The target was the iron-sulfur cluster assembly accessory protein from Cyanobacteriota.

Target sequence: MTVRLSPTAAREIERQRTVRDRPNSLVHLSVRTGGCSGLYYVMDLVDTAAEGDRICYSGNLTIAIDASSTSYLENLALDYGEDLMGGSFRFQNPQAIQHCSCGHSFKTASD

Starting nanobody, numbered sequentially along the chain: QVQLVESGGGLVQAGGSLRLSCAVSGRTFSISNVGWFRQAPGKEREFVAGINLYGGSTYVADSAKGRFTISRDNAKNSVYLQMDSLKPEDTALYYCAANNKIAVGFPPPEDEYDYWGQGTQVTVSS

All structures and binding outcomes here were computed with a model, and none was measured.

The first candidate carried N100->R + K101->A + I102->L in CDR3. The backbone of N100 had hydrogen-bonded to target R20, and K101 had rested on target V42 and D44. I102 had lain against target Q16, M43 and L45, pairing its backbone with M43. The candidate ranked far worse, and the starting design remained the template for further mutations. The model could not place it reliably, so the cause could not be traced to one mutation.

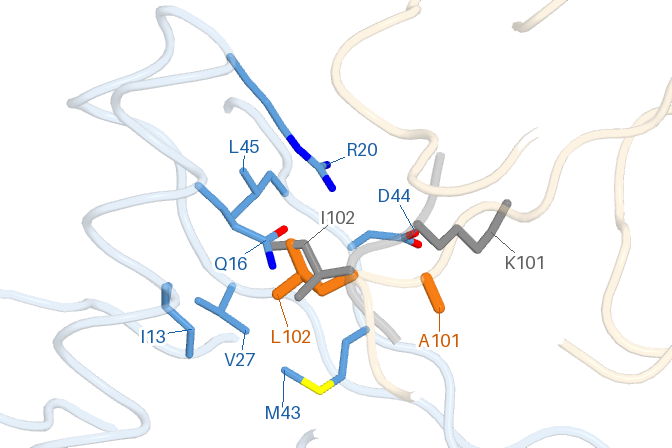
I102->L and K101->A near target Q16, R20, M43, D44 and L45, with old side chains gray, new ones orange and target residues blue. Only one of the repeated predictions is pictured each time, with dashes for its possible hydrogen bonds; only those that persist from model to model count as bonds in the text.

S30->V + A103->R + V104->E changed CDR1 and CDR3. S30 had contacted target R20, A103 had touched target M43 and F91 while pairing with the M43 backbone, and V104 had met target Y40 and H104. This was a far poorer predicted binder, again without a dependable pose. Placing two charges on a largely nonpolar surface may have been costly, though neither was tested alone.

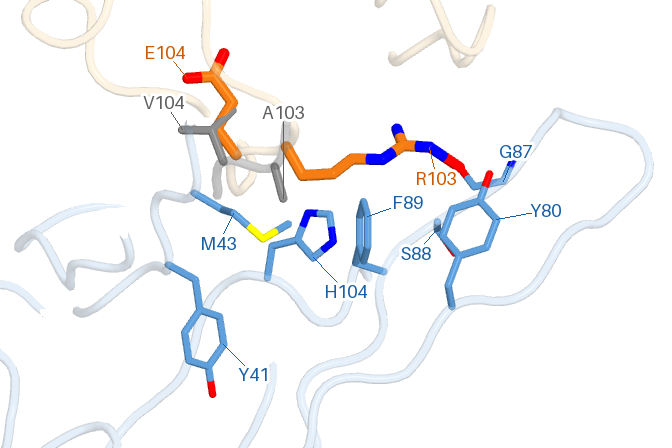
A103->R and V104->E near target Y41, M43, F89 and H104.

P109->F replaced a CDR3 proline that sat against target Y40. The candidate ranked worse and was dropped. The phenylalanine reached target R32 and T33 as well as Y40, but binder V104 lost its contact with Y40 and binder E112 its hydrogen bond to it. The larger ring probably disturbed how the loop fitted around that tyrosine.

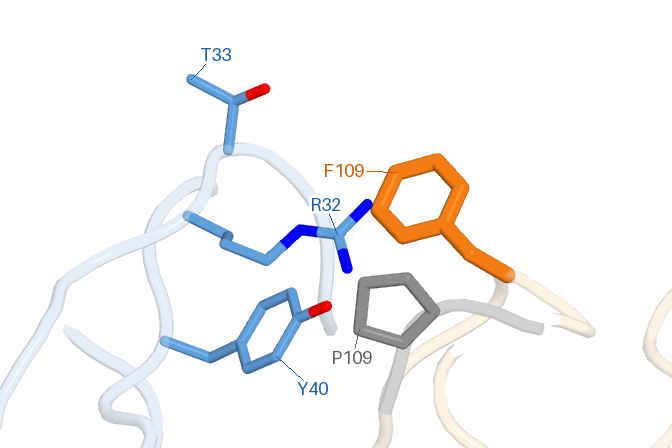
P109->F beside target R32, T33 and Y40, with the old binder laid onto the new pose.

In G55->L + I102->L + A103->L, the CDR2 glycine had shared a backbone hydrogen bond with target G87. The two CDR3 residues had paired with target M43, with I102 also touching target Q16 and L45, and A103 target F91. The ranking stayed about the same, and the template was kept. L55 only grazed the target, while L102 and L103 preserved the backbone pairing. L103 spread across target Y41, M43, F89, F91 and H104, so this mostly aromatic patch apparently had room for a larger nonpolar group.

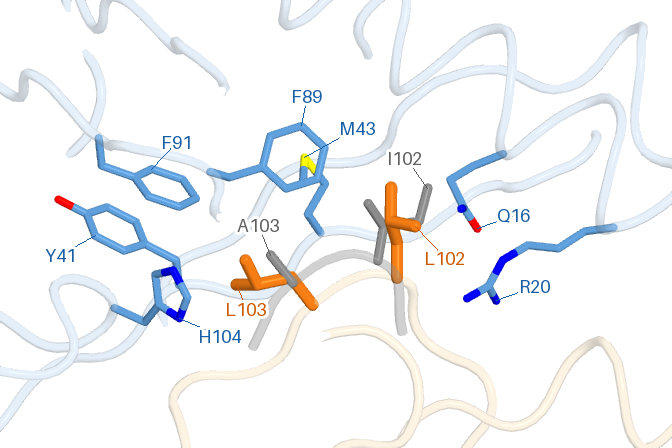
A103->L and I102->L among target Q16, R20, Y41, M43, F89, F91 and H104.

P109->A returned to the proline lying on target Y40. By the model, this candidate was more likely to bind, and it became the template. The backbone of A109 hydrogen-bonded to Y40, and binder Y54 in CDR2 gained contacts with target E12 and Y80, although backbone bonds to target R20 and H104 were lost. A small residue may have let the loop settle more comfortably in this setting.

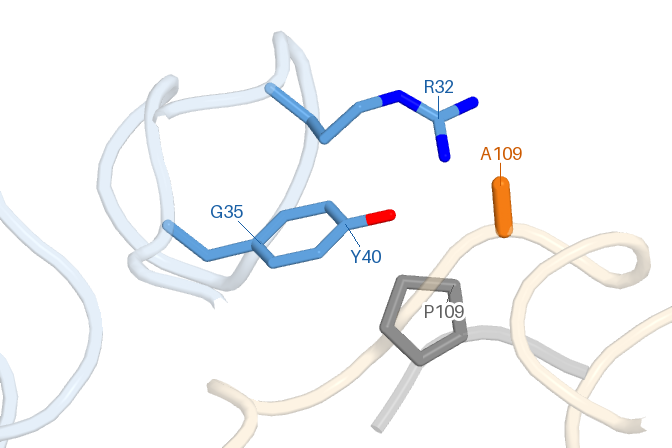
P109->A near target R32, G35 and Y40.

G105->P altered a CDR3 glycine whose backbone had paired with target Y41. The result was a poorer predicted binder. P105 leaned on target Y40 and H104, but the bond to Y41 disappeared, as did the contacts of binder Y54 with target E12 and Y80. Proline has no backbone NH to donate, and in this template its new packing seemingly did not make up the loss.

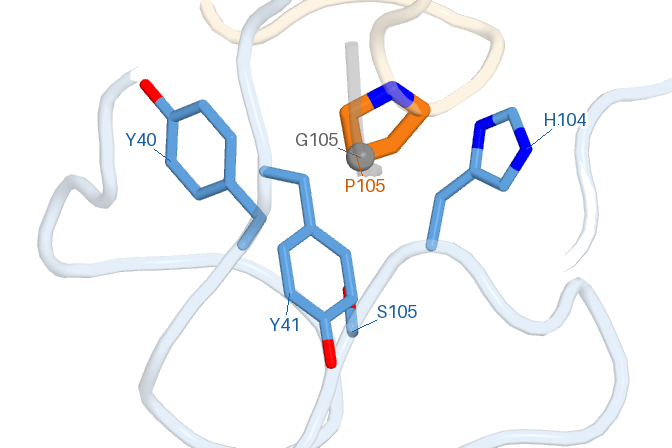
G105->P near target Y40, Y41, H104 and S105.

D111->E lengthened a CDR3 side chain that formed a salt bridge with target R32. Predicted binding was essentially unchanged, and the mutation was not retained. E111 made no lasting contact with the target, which suggested that this salt bridge contributed little.

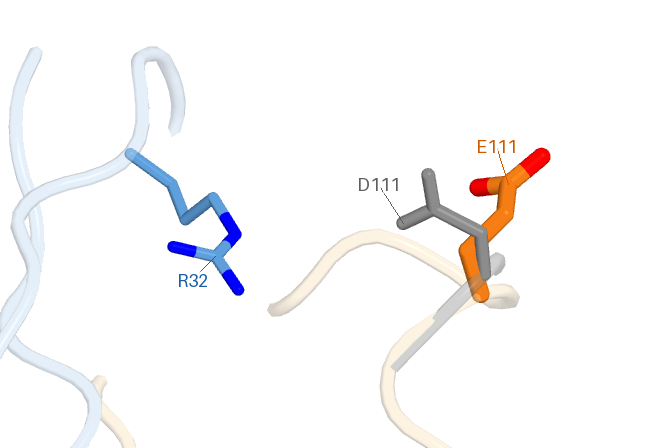
D111->E beside target R32.

G105->N put a polar side chain on the glycine paired with target Y41. It ranked far worse. No trustworthy pose emerged, so any explanation is tentative, but asparagine may have fitted poorly where the loop ran close to the target strand.

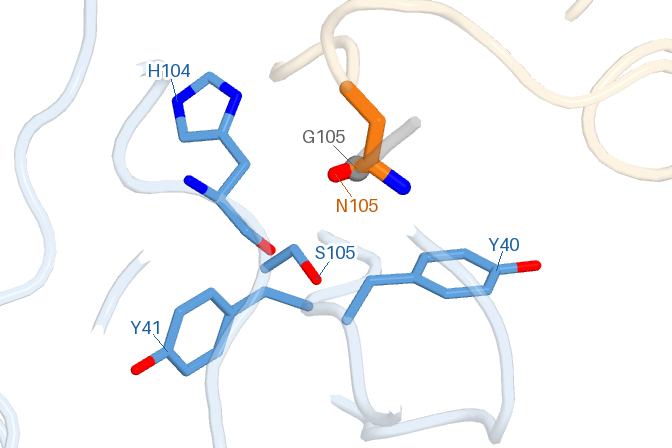
G105->N near target Y40, Y41, H104 and S105.

The next candidate combined G55->S + I102->L + G105->P. In the template, G55 only brushed target M85 and G87, I102 touched target Q16, M43, D44, L45 and F89, and G105 bonded to target Y41. The model found it far less likely to bind. S55 hardly met the target, and L102 kept most of the isoleucine's contacts. P105 again traded the Y41 bond for packing on target Y40 and H104. The drop exceeded that for the proline alone, for reasons the contacts did not show.

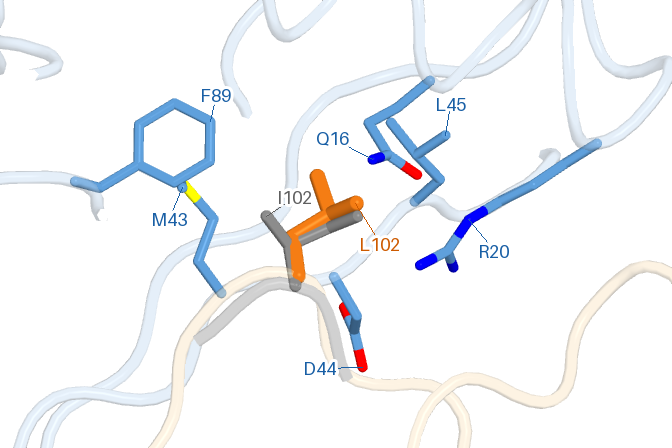
I102->L among target Q16, R20, M43, D44, L45 and F89.

P107->W replaced a CDR3 proline that lay on target G35 and C36 and shared a backbone hydrogen bond with G35. This candidate ranked worse. The tryptophan found no stable partner, and binder Y54 left target E12 and Y80. The compact proline had probably helped hold this part of the loop against the target.

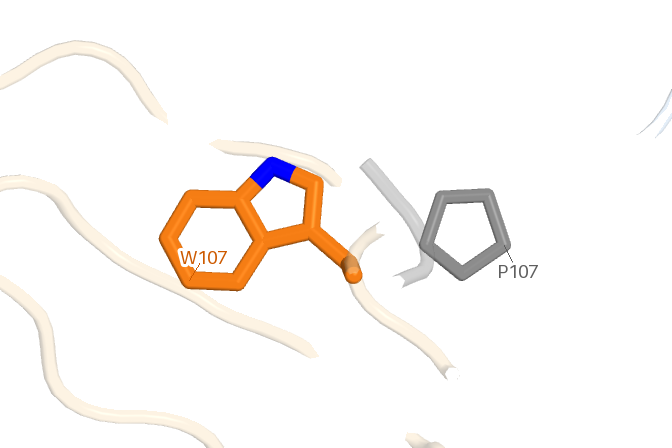
P107->W, with the old binder laid onto the new pose and no target residue close enough to draw.

With G105->Y, an aromatic ring took the place of the glycine bonded to target Y41. It was a far poorer predicted binder, and its position on the target was uncertain. As with asparagine, the side chain may have been hard to accommodate beside the strand.

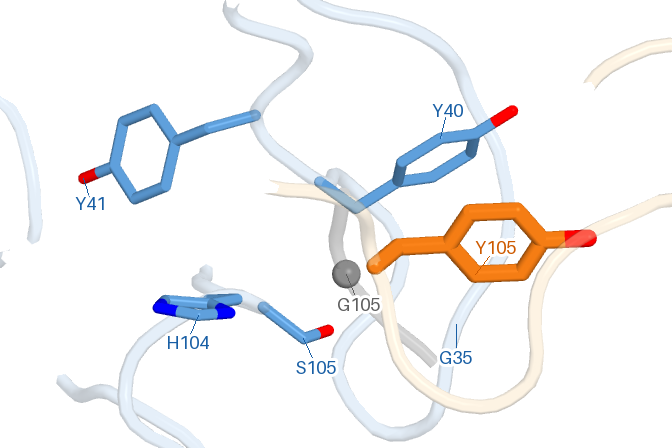
G105->Y near target G35, Y40, Y41, H104 and S105.

S32->R + F106->Y + A109->V changed one CDR1 and two CDR3 residues. S32 had lightly touched target R20, the backbone of F106 had bonded to target C36 and S105, and that of A109 to target Y40. The combination ranked far worse. Y106 and V109 kept those bonds, while the new arginine formed a salt bridge with target E12 but also sat near target R20. Binder Y54 lost its own bond to E12. Repulsion from R20 and competition for E12 were plausible causes, though the mutations were not separated.

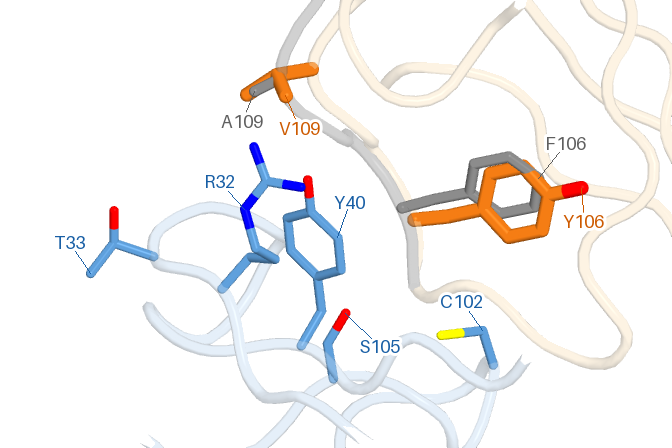
F106->Y and A109->V near target R32, T33, Y40, C102 and S105.

In F29->S + N100->D + G105->L, the CDR1 phenylalanine had skimmed target V19 and R20, while N100 and G105 had made backbone bonds to target R20 and Y41, respectively. By the model, the candidate was less likely to bind. The pose shifted, S29 and D100 held no regular contacts, and L105 moved onto target M43, F89 and F91. Binder K101 also lost a salt bridge with target D44. Reaching the nonpolar patch apparently did not compensate for the lost anchors.

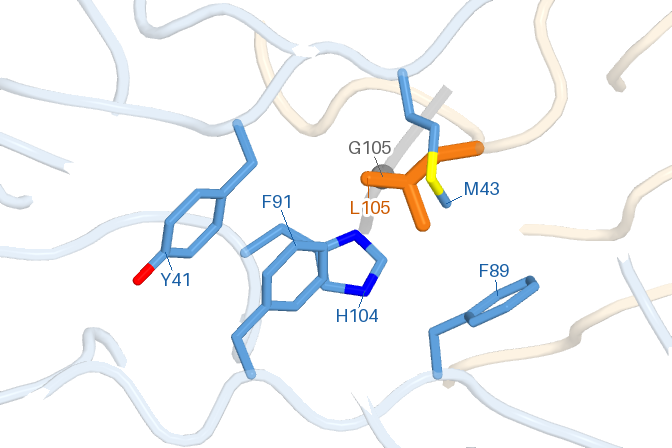
G105->L near target Y41, M43, F89, F91 and H104, with the old binder laid onto the new pose.

I31->T + G105->P + A109->P changed a CDR1 residue with no consistent target contact, along with the two CDR3 residues whose backbones bonded to target Y41 and Y40. This was a better predicted binder and became the template. T31 settled against target R20, both prolines lay on target Y40, and P105 also touched target H104. Binder R27 gained a salt bridge with target D21, and binder Y54 a hydrogen bond to target R15. G105->P alone had ranked worse, and so had proline relative to alanine at 109, so the gain seemed to depend on context. Neither T31 nor the proline pair could be credited separately.

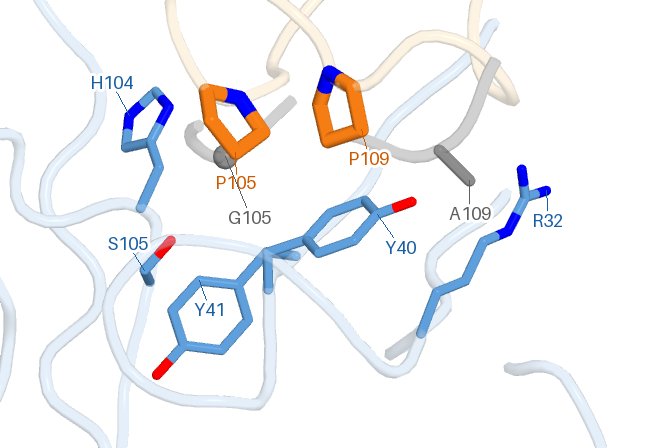
G105->P and A109->P near target R32, Y40, Y41, H104 and S105.

N100->Y changed the CDR3 residue whose backbone bonded to target R20. The candidate ranked better and took over as the template. Y100 kept that bond without adding a contact, while binder R27 lost its salt bridge with target D21 and came near target R22. These contacts did not explain the improvement.

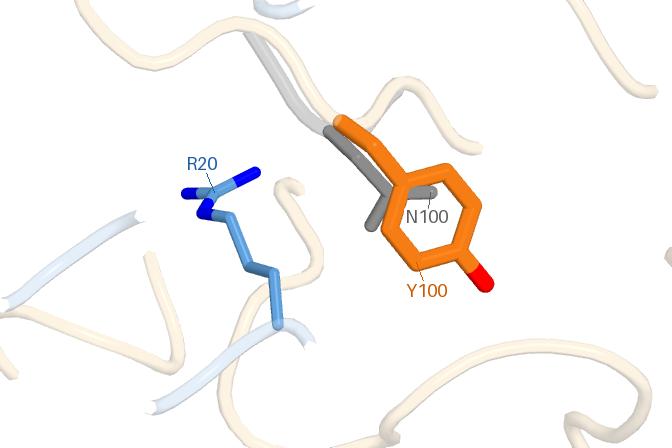
N100->Y beside target R20.

K101->P removed a lysine that lay across target V42 and D44, close to the like charge of target R32. The model rated this candidate less likely to bind. P101 made a backbone hydrogen bond to target R20 but gave up the packing on V42 and D44. The long, positive side chain had probably been useful beside the acidic D44, despite the nearby arginine.

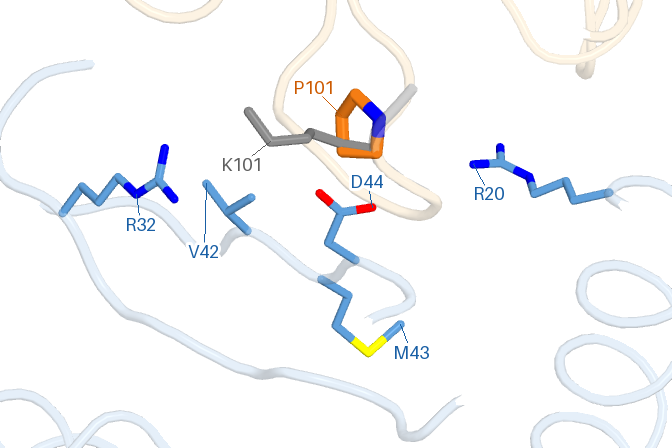
K101->P near target R20, R32, V42, M43 and D44.

R27->K + T28->N + Y54->V altered CDR1 and CDR2. R27 had been near the positive charges of target R20 and R22, and T28 had just reached target V19 and R20. Y54 had hydrogen-bonded to target E12 and rested on target Q16. The candidate ranked worse. K27 had no persistent contact, N28 only brushed V19, and V54 made slight contact with target R15 and Q16. Loss of the tyrosine's reach and hydroxyl was a likely cause, but it was not tested alone.

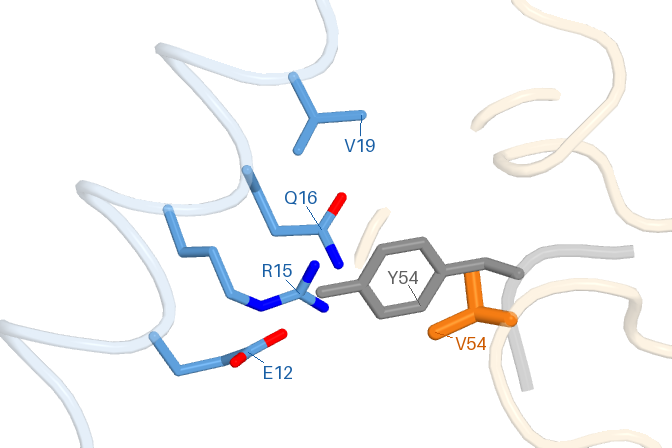
Y54->V near target E12, R15, Q16 and V19.

I102->L changed the residue that touched target Q16, R20, M43 and L45 and paired with the M43 backbone. It ranked about level with the template, which was kept. L102 preserved the pairing and most of the packing, exchanging target R20 for D44. Either branched nonpolar side chain seemed to suit the site.

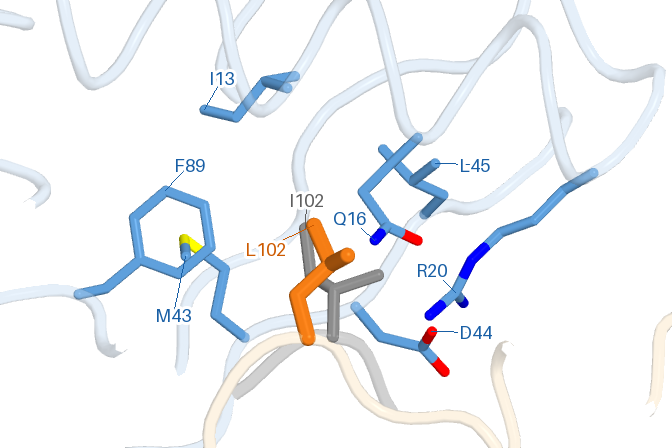
I102->L among target Q16, R20, M43, D44 and L45.

The best design overall carried I31->T + N100->Y + G105->P, with position 109 back at its original proline. It was a far better predicted binder than the starting nanobody, and the model was confident in its interface.

Best sequence: QVQLVESGGGLVQAGGSLRLSCAVSGRTFSTSNVGWFRQAPGKEREFVAGINLYGGSTYVADSAKGRFTISRDNAKNSVYLQMDSLKPEDTALYYCAANYKIAVPFPPPEDEYDYWGQGTQVTVSS

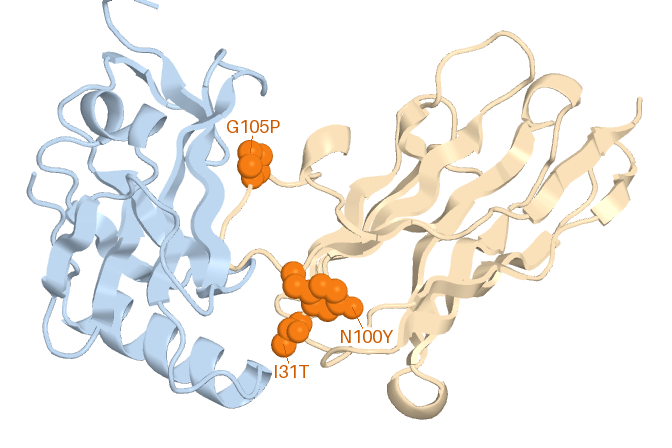
The whole final complex, with the target pale blue, the binder pale orange and side chains that differ from the start as orange spheres.

The predictions favored an interface built on CDR3, with binder positions 102 and 103 pairing with the backbone of target M43. Both suited nonpolar side chains: isoleucine or leucine at 102, and alanine at 103, where leucine was tolerated in combination. Lysine at binder 101 covered target V42 and D44, and glutamate at 112 engaged target R32 and Y40. Target Y40 also suited compact binder residues, with prolines at 105 and 109 favored when accompanied by T31. Along the target helix, binder T31 and the backbone of Y100 held R20, while binder Y54 reached E12 and Q16.

The predictions weighed against asparagine or tyrosine at binder 105, large aromatics at 107 or 109, and proline at 101. Less certainly, because the mutations came in groups, they also disfavored charges at binder 103 and 104, arginine at binder 32 near target R20, and a short side chain in place of binder Y54.